# Mutating a minibinder against a bacterial HEPN domain protein

The starting design is an 86-residue helical minibinder set against a bacterial HEPN domain-containing protein. All structures and binding changes here are computed predictions, not measurements.

Target: MKPPEQVKREFTRQWIQKAENDLNAAAALLNAREPFPDIAAFHAQQTAEKFLKAFLVWHQVEYPKTHDIGELLNLVAKVDKPLADSLREATVLTDYSVDVRYPGDLSELTLENARKAVKSARKVRETILHQIPVDLQ

Starting design: SREELLKRANEAEDIISEIQAEGTDDPNSSLFKFIAGEIAVLFSEVLHKRYGLSEEQVKLITNVDEDDYYGILITALNAIRLVKSQ

A model of the two together, with the target as the first chain:
């Protein structure tokens, strides 16, 4: 029998690490000699999604398979409405998700928009990490 | 070589098309495992040599979790695009 607390802590840590990897990838793509704003923005969306999932796992809230940041924030609000409200601007990151079944043409995304996306993902990161034990980070 | 890189990108693209046609999301499938292995090769040579990213930065971009179905496919599609754009 696995202790529920140990399982919760392990999955929370895993989601945080995955989110950090996406954020670092986004930063690397923005620093490239020829940056790829749409790829960086995709990783920014993945960063926010995975930090929100880390929070939901930490609070043992089930969530559907979704890339919709607003939907995830609605679930966060069931646990901590002021926290979710503080992150509502991140909902725009949903626009940068990609559906692998229907890959569309790359939209022309400016470098400025990609930098804003990464900044928004960092805000989600900072906000969520303040709510999760440091030893899981 | 560039020719070898293009061959690998074409093979990866064919496999991704097969995965998309099947609609599978099983990260343990042999097709997913093959794509996960190709990501580092495709990204490392292009990102490091052509776009000037450090080996550490390339590792950050190519370090996709083997059970992250969505992340593996999108990263592979992006790598294929980068290879074919040079």
């Amino acid at each position: 029998m696995k202790p529920p607390e140990q399982v919760k802590r392990e999955f929370t840590r895993q989601w945080i690490q995955k989110a950090e990897n996406d954020l670092n990838a986004a930063a690397a793509l923005l620093n490239a000699r020829e940056p790829f704003p749409d790829i960086a923005a995709f990783h920014a969306q993945q960063t926010a999604e995975k930090f929100l999932k880390a929070f939901l796992v930490w609070h043992q809230v089930e969530y559907p398979k979704t890339h919709d940041i607003g939907e995830l924030l609605n679930l966060v609000a069931k646990v901590d409405k002021p926290l979710a409200d503080s992150l509502r601007e991140a909902t725009v990151l949903t626009d940068y998700s990609v559906d692998v079944r229907y890959p569309g043409d790359l939209s022309e995304l400016t470098l400025e928009n990609a930098r804003k996306a990464v900044k928004s993902a960092r805000k989600v990161r900072e906000t969520i990490l303040h709510q999760i034990p440091v030893d899981l980070q | 070589s560039r020719e070898e890189l293009l061959k690998r990108a074409n093979e990866a693209e064919d496999i991704i098309s097969e995965i998309q046609a099947e609609g599978t999301d099983d990260p343990n499938s042999s097709l997913f495992k093959f794509i996960a292995g190709e990501i580092a090769v495709l990204f490392s040579e292009v990102l490091h040599k052509r776009y000037g990213l450090s080996e550490e930065q390339v590792k950050l971009i190519t370090n996709v979790d083997e059970d992250d179905y969505y992340g593996i496919l999108i990263t592979a599609l992006n790598a294929i695009r980068l290879v074919k754009s040079q």

The binder's helix 3 lies along target Asn24, Ala25, Ala28 and Leu29. Helix 4 covers target Phe36, Ile39 and Phe42 and reaches the loop around Val100. Between these helices, binder aspartates pair with target Lys18 and Lys50. Each trial alters the baseline, the best design so far.

## Trial 1: leucine 60 to glutamine

Leu60, in helix 3, rests against target Asn24. Is glutamine a predicted improvement?

Result: No, it is a step backward, and is dropped. No reliable pose emerges, but the site may prefer a nonpolar side chain.

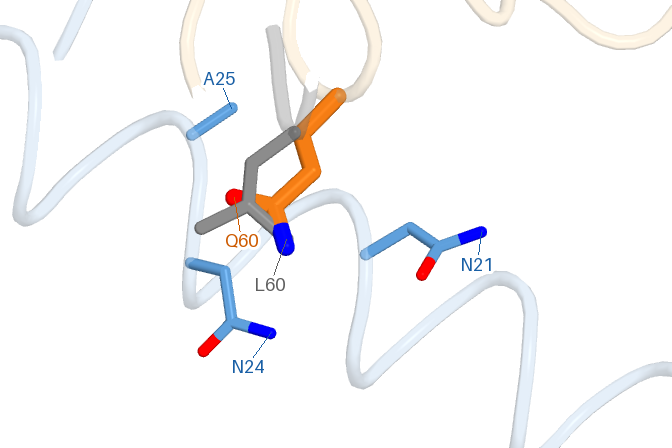
Leucine 60 (gray) to glutamine (orange), with target Asn21, Asn24 and Ala25 (blue). These views use one predicted model apiece and draw its polar contacts as dashes; the discussion ignores those that don't recur across predictions.

## Trial 2: leucine 73 to arginine

Leu73, in helix 4, touches target Val100. Does the arginine variant retain less predicted affinity than the baseline?

Result: No, it holds more and becomes the baseline. Arg73 forms a salt bridge with target Asp99, and this charge pairing probably outweighs the lost hydrophobic contact.

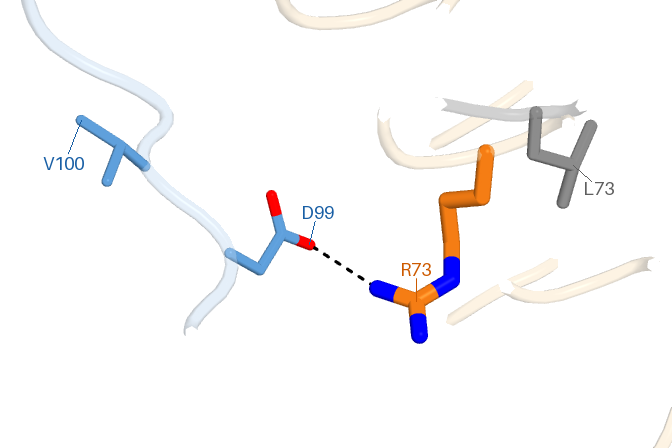
Leucine 73 to arginine, with target Asp99 and Val100.

## Trial 3: phenylalanine 43 to serine, leucine 60 to lysine, aspartate 65 to glutamate, leucine 77 to isoleucine

Phe43 grazes target Ile39, and Leu77 the target's Val100 loop. Leu60 lies against target Asn21, Asn24 and Ala25, while Asp65 pairs with target Lys18. Would this variant be preferred?

Result: No, the baseline is predicted to bind far better. Without a dependable pose or separate tests, no single mutation can be blamed.

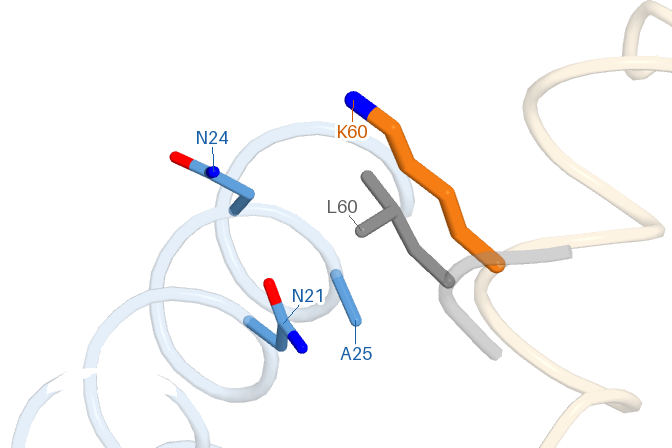
Leucine 60 to lysine, with target Asn21, Asn24 and Ala25.

## Trial 4: glutamate 13 to aspartate, glutamine 20 to tyrosine, phenylalanine 43 to tyrosine, leucine 53 to lysine

Glu13 has no steady partner. Gln20 brushes target Asp99 and Arg101, Phe43 skims target Ile39, and Leu53 rests on target Ala32. Is modelled binding tightened or loosened?

Result: Greatly loosened, by the look of it, so the baseline stays. The variant's placement is uncertain, leaving the cause open.

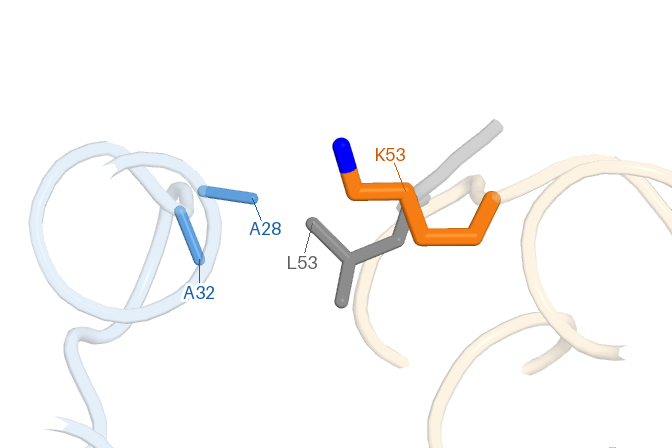
Leucine 53 to lysine, overlaid on the earlier pose, with target Ala28 and Ala32.

## Trial 5: glutamine 57 to asparagine, isoleucine 61 to aspartate, aspartate 65 to leucine, arginine 81 to tyrosine

Gln57 meets target Ala28, and Ile61 meets target Ala25 and Leu29. Asp65 and Arg81 form salt bridges with target Lys18 and Asp38, respectively. Is this set a predicted improvement?

Result: No, it is a large step backward and is discarded. Removing the salt bridges may contribute, though there is no trustworthy pose to check.

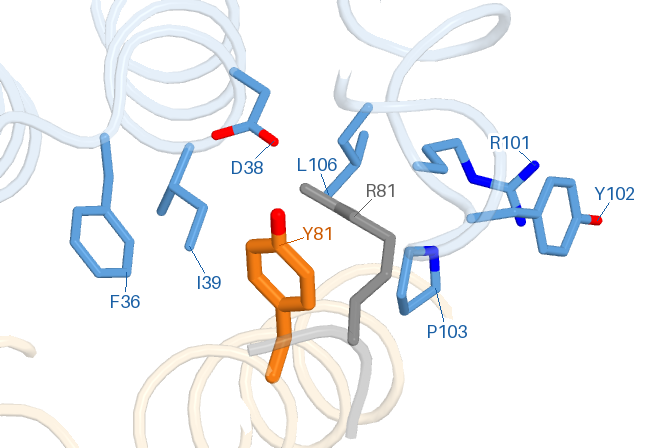
Arginine 81 to tyrosine, with target residues including Asp38, Ile39 and Pro103.

## Trial 6: aspartate 65 to tryptophan

Asp65, in the loop before helix 4, pairs with target Lys18. Does the tryptophan variant retain less predicted affinity?

Result: Yes, far less, and it is dropped. Its pose is unresolved, but a bulky neutral ring cannot keep the salt bridge, which may explain the loss.

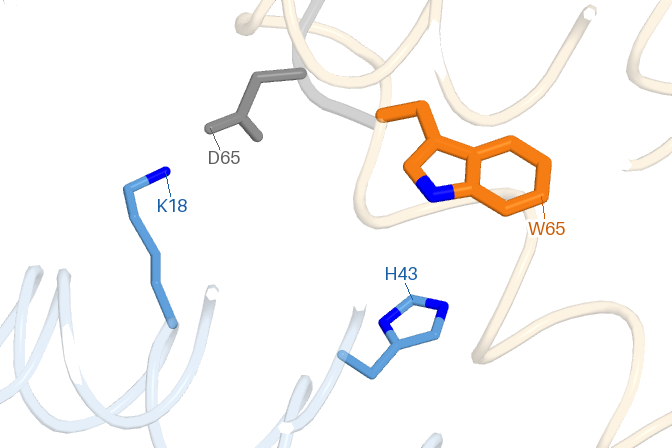
Aspartate 65 to tryptophan, overlaid on the earlier pose, with target Lys18 and His43.

## Trial 7: glycine 71 to valine

Gly71, in helix 4, makes no lasting target contact. Would valine be preferred?

Result: Yes, it is predicted to bind better and is kept. Val71 lightly touches target Phe42 and Gln46, while binder Tyr70 leaves Phe42. Valine may fill a small gap or make the helix less flexible.

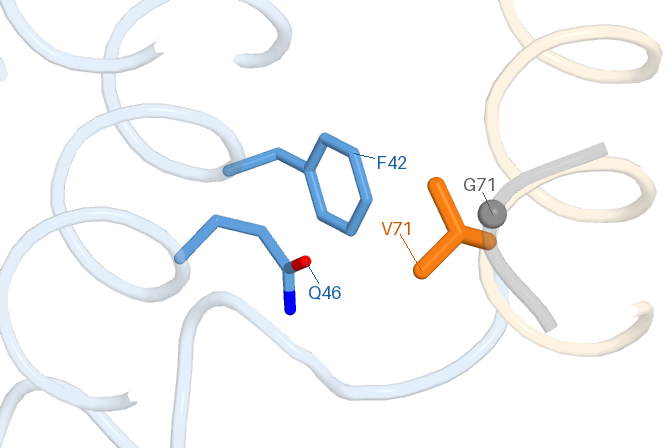
Glycine 71 to valine, with target Phe42 and Gln46.

## Trial 8: aspartate 68 to serine, arginine 73 to lysine

Loop residue Asp68 grazes target Lys65 and His67, and Arg73 pairs with target Asp99. Is computed binding tightened or loosened?

Result: Sharply loosened, it seems, and neither mutation is kept. No clear pose emerges. Lysine preserves the charge but may lack arginine's reach, although losing Asp68 could equally be responsible.

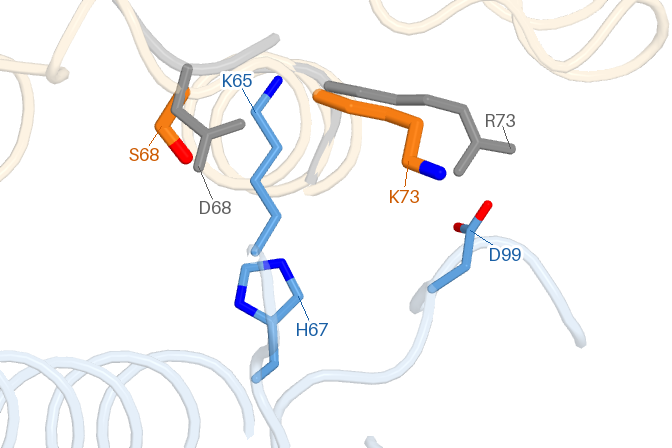
Arginine 73 to lysine and aspartate 68 to serine, with target Lys65, His67 and Asp99.

## Trial 9: arginine 73 to glutamine, arginine 81 to glutamine

Arg73 pairs with target Asp99. Arg81 pairs with target Asp38 and leans on target Val100 and Pro103. Are glutamines a predicted improvement?

Result: No, they are a major setback, and the baseline stands. Losing positive charge opposite the target's aspartates is a plausible cause, but the pose is too uncertain to tell.

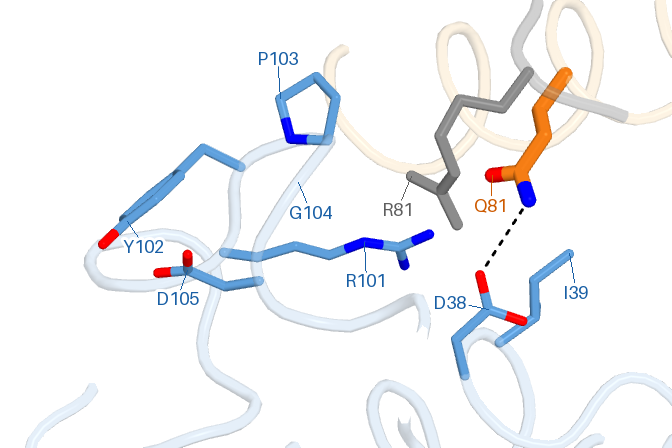
Arginine 81 to glutamine, with target Asp38, Ile39 and Arg101 through Asp105.

## Trial 10: isoleucine 80 to lysine

Ile80, in helix 4, sits against target Pro103. Does the lysine variant retain less predicted affinity?

Result: Yes, far less, so isoleucine stays. The variant cannot be placed reliably, but a charged side chain may be a poor partner for proline's nonpolar ring.

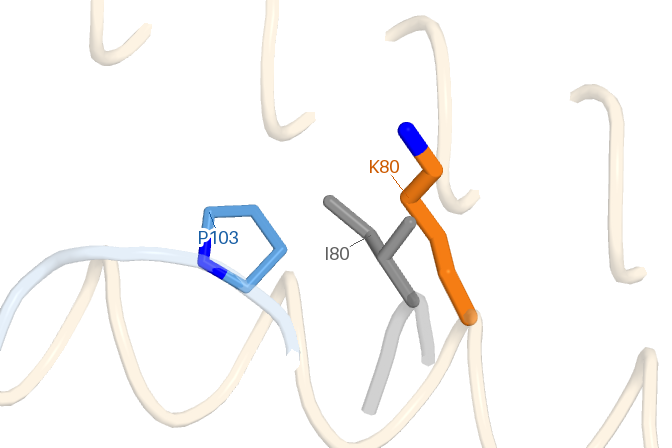
Isoleucine 80 to lysine, with target Pro103.

## Trial 11: tyrosine 70 to glutamate

Tyr70, in helix 4, contacts target His67 and Ser97, hydrogen bonding to the latter's backbone. Would glutamate be preferred?

Result: No, the baseline is expected to bind better and stays. Glu70 settles against target Val98 as the pose shifts, and the binder's helix 2 region loses contacts with target Ala32, Glu34 and Phe36. That rearrangement may account for the cost.

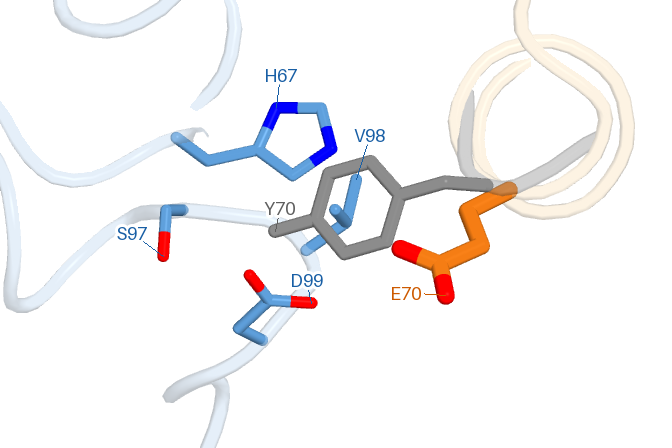
Tyrosine 70 to glutamate, with target His67, Ser97, Val98 and Asp99.

## Trial 12: arginine 50 to histidine

Arg50, in helix 2, hydrogen bonds through its backbone to target Arg33. With histidine, is predicted binding tightened or loosened?

Result: Seemingly neither, so the baseline is unchanged. His50 finds no steady partner. The pose shifts, and binder Tyr51 trades target Glu34 for Ala28, Leu29 and Ala32, perhaps balancing the losses.

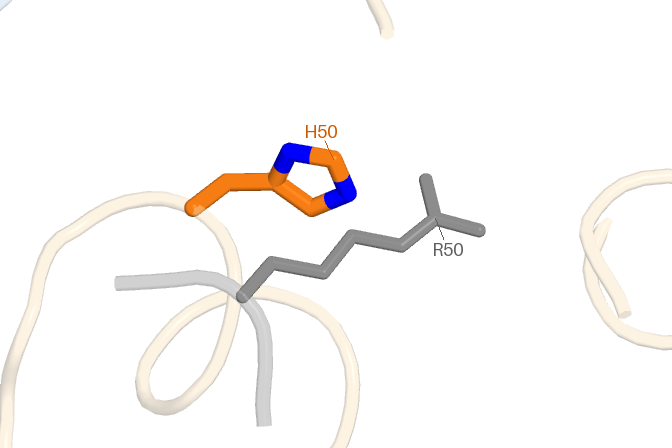
Arginine 50 to histidine, with the old binder overlaid on the new pose and no target residue near enough to draw.

## Trial 13: isoleucine 61 to aspartate

Ile61, in helix 3, nestles against target Ala25 and Leu29. Is aspartate a predicted improvement?

Result: No, it is on par and is not kept. The binder adopts a different pose, where Asp61 forms a salt bridge with target Lys18. The tie therefore does not show that the original hydrophobic patch accepts a charge.

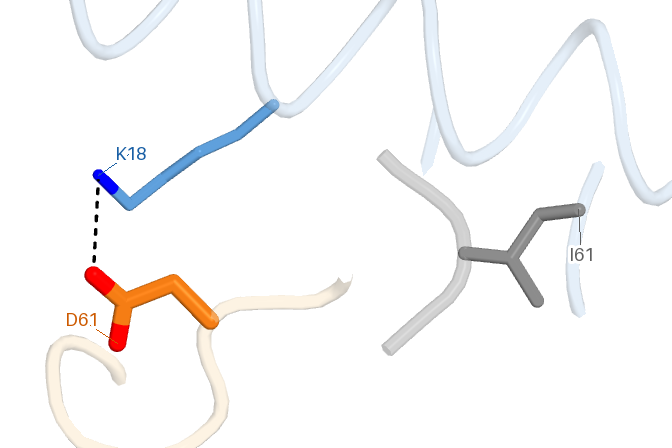
Isoleucine 61 to aspartate, with target Lys18 and the old binder overlaid on the new pose.

## Trial 14: tyrosine 70 to glutamate, isoleucine 74 to glycine

Tyr70 contacts target His67 and Ser97, and Ile74, a helical turn along, lies on target Phe42. Does this variant retain less predicted affinity?

Result: No, it holds far more and becomes the baseline. Glu70 hydrogen bonds to target His67, despite the like charge of target Asp99 nearby. Gly74 only grazes Phe42, and binder Glu66 gains a salt bridge with target Lys50, while some contacts around helix 2 disappear.

Glutamate alone is a setback, so removing bulk at 74 may let helix 4 sit in a way that suits it. Glycine is never tested alone, so the gain belongs to the pair.

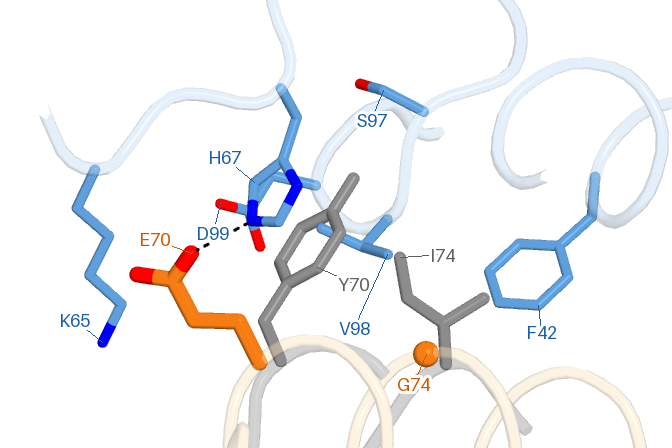
Tyrosine 70 to glutamate and isoleucine 74 to glycine, with target residues including Phe42, His67 and Asp99.

## Trial 15: isoleucine 16 to valine, glutamate 55 to leucine, threonine 62 to alanine, arginine 81 to asparagine

In this baseline none of these residues, even Arg81, touches the target consistently. Would the variant be preferred?

Result: Yes, it is predicted to bind better, and all four mutations carry forward. Asn81 hydrogen bonds to the backbone of target Tyr102, Gly104 and Asp105. Binder Arg73 exchanges its salt bridge for a hydrogen bond to target Arg101's backbone. Of the new residues only Asn81 engages the target, making its amide a likely contributor, though its effect is not isolated.

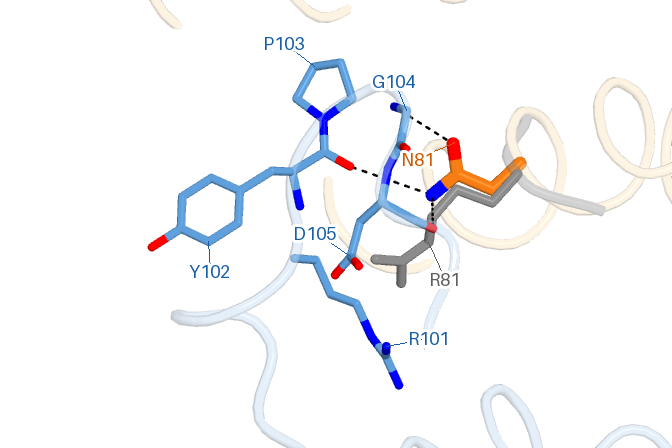
Arginine 81 to asparagine, with target Arg101 through Asp105.

## Trial 16: leucine 53 to phenylalanine

Loop residue Leu53 just reaches target Ala28 and Ala32. With phenylalanine, is modelled binding tightened or loosened?

Result: Seemingly neither, and leucine stays. The ring contacts target Ala28, Leu29, Ala32 and Phe36, but binder Arg73 loses its hydrogen bond to target Arg101, possibly offsetting the added packing.

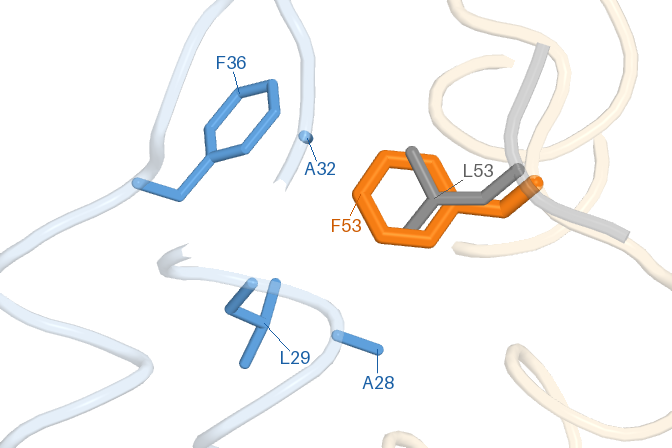
Leucine 53 to phenylalanine, with target Ala28, Leu29, Ala32 and Phe36.

## Trial 17: threonine 75 to histidine

Thr75, in helix 4, skims target Phe42. Is histidine a predicted improvement?

Result: No, it is on par and is not kept. His75 lies more fully against Phe42, but losses elsewhere, including binder Asn81's hydrogen bond to target Gly104, may cancel the benefit.

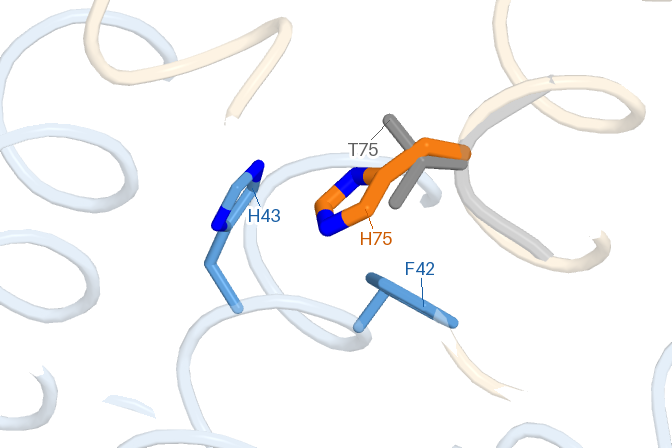
Threonine 75 to histidine, with target Phe42 and His43.

## What does this target want from a binder?

The best design comes from trial 15 and is predicted to bind far better than the start, with a confidently modelled interface.

Final design: SREELLKRANEAEDIVSEIQAEGTDDPNSSLFKFIAGEIAVLFSEVLHKRYGLSLEQVKLIANVDEDDYEVIRGTALNAINLVKSQ

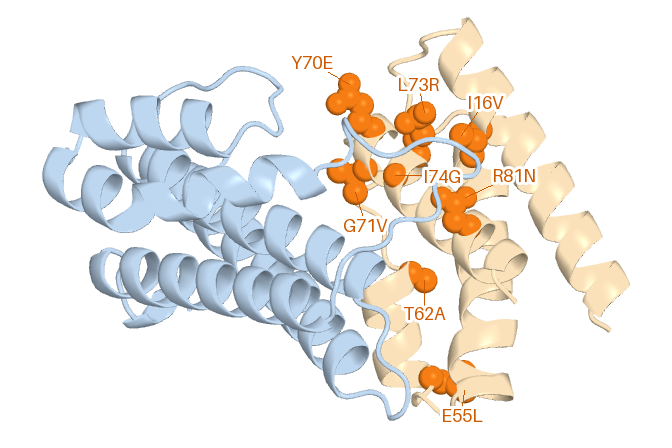
The final complex, with the target pale blue, the binder pale orange and side chains changed from the start as orange spheres.

The predictions favor a helix 4 that offers polar partners to the target's loops: glutamate at 70 for His67, arginine at 73 for Asp99 or the Arg101 backbone, and asparagines at 78 and 81 for Arg101 and the backbone beyond it. Glutamate is favored only alongside glycine at 74, on a helix already carrying valine at 71.

They also favor keeping hydrophobic packing: binder Leu60 and Ile61 around target Ala25, Leu47, Tyr51 and Leu82 on target Phe36, and Leu77 by target Pro103. Adding rings at binder positions 53 or 75 brings no clear gain.

The predictions argue against glutamine at 60, tryptophan at 65 and lysine at 80, each tested alone. Every variant that replaces a residue engaged in a salt bridge also fares far worse, though most carry other mutations too. Position 81 accepts a replacement after its bridge has gone, so each mutation is best judged against the current pose.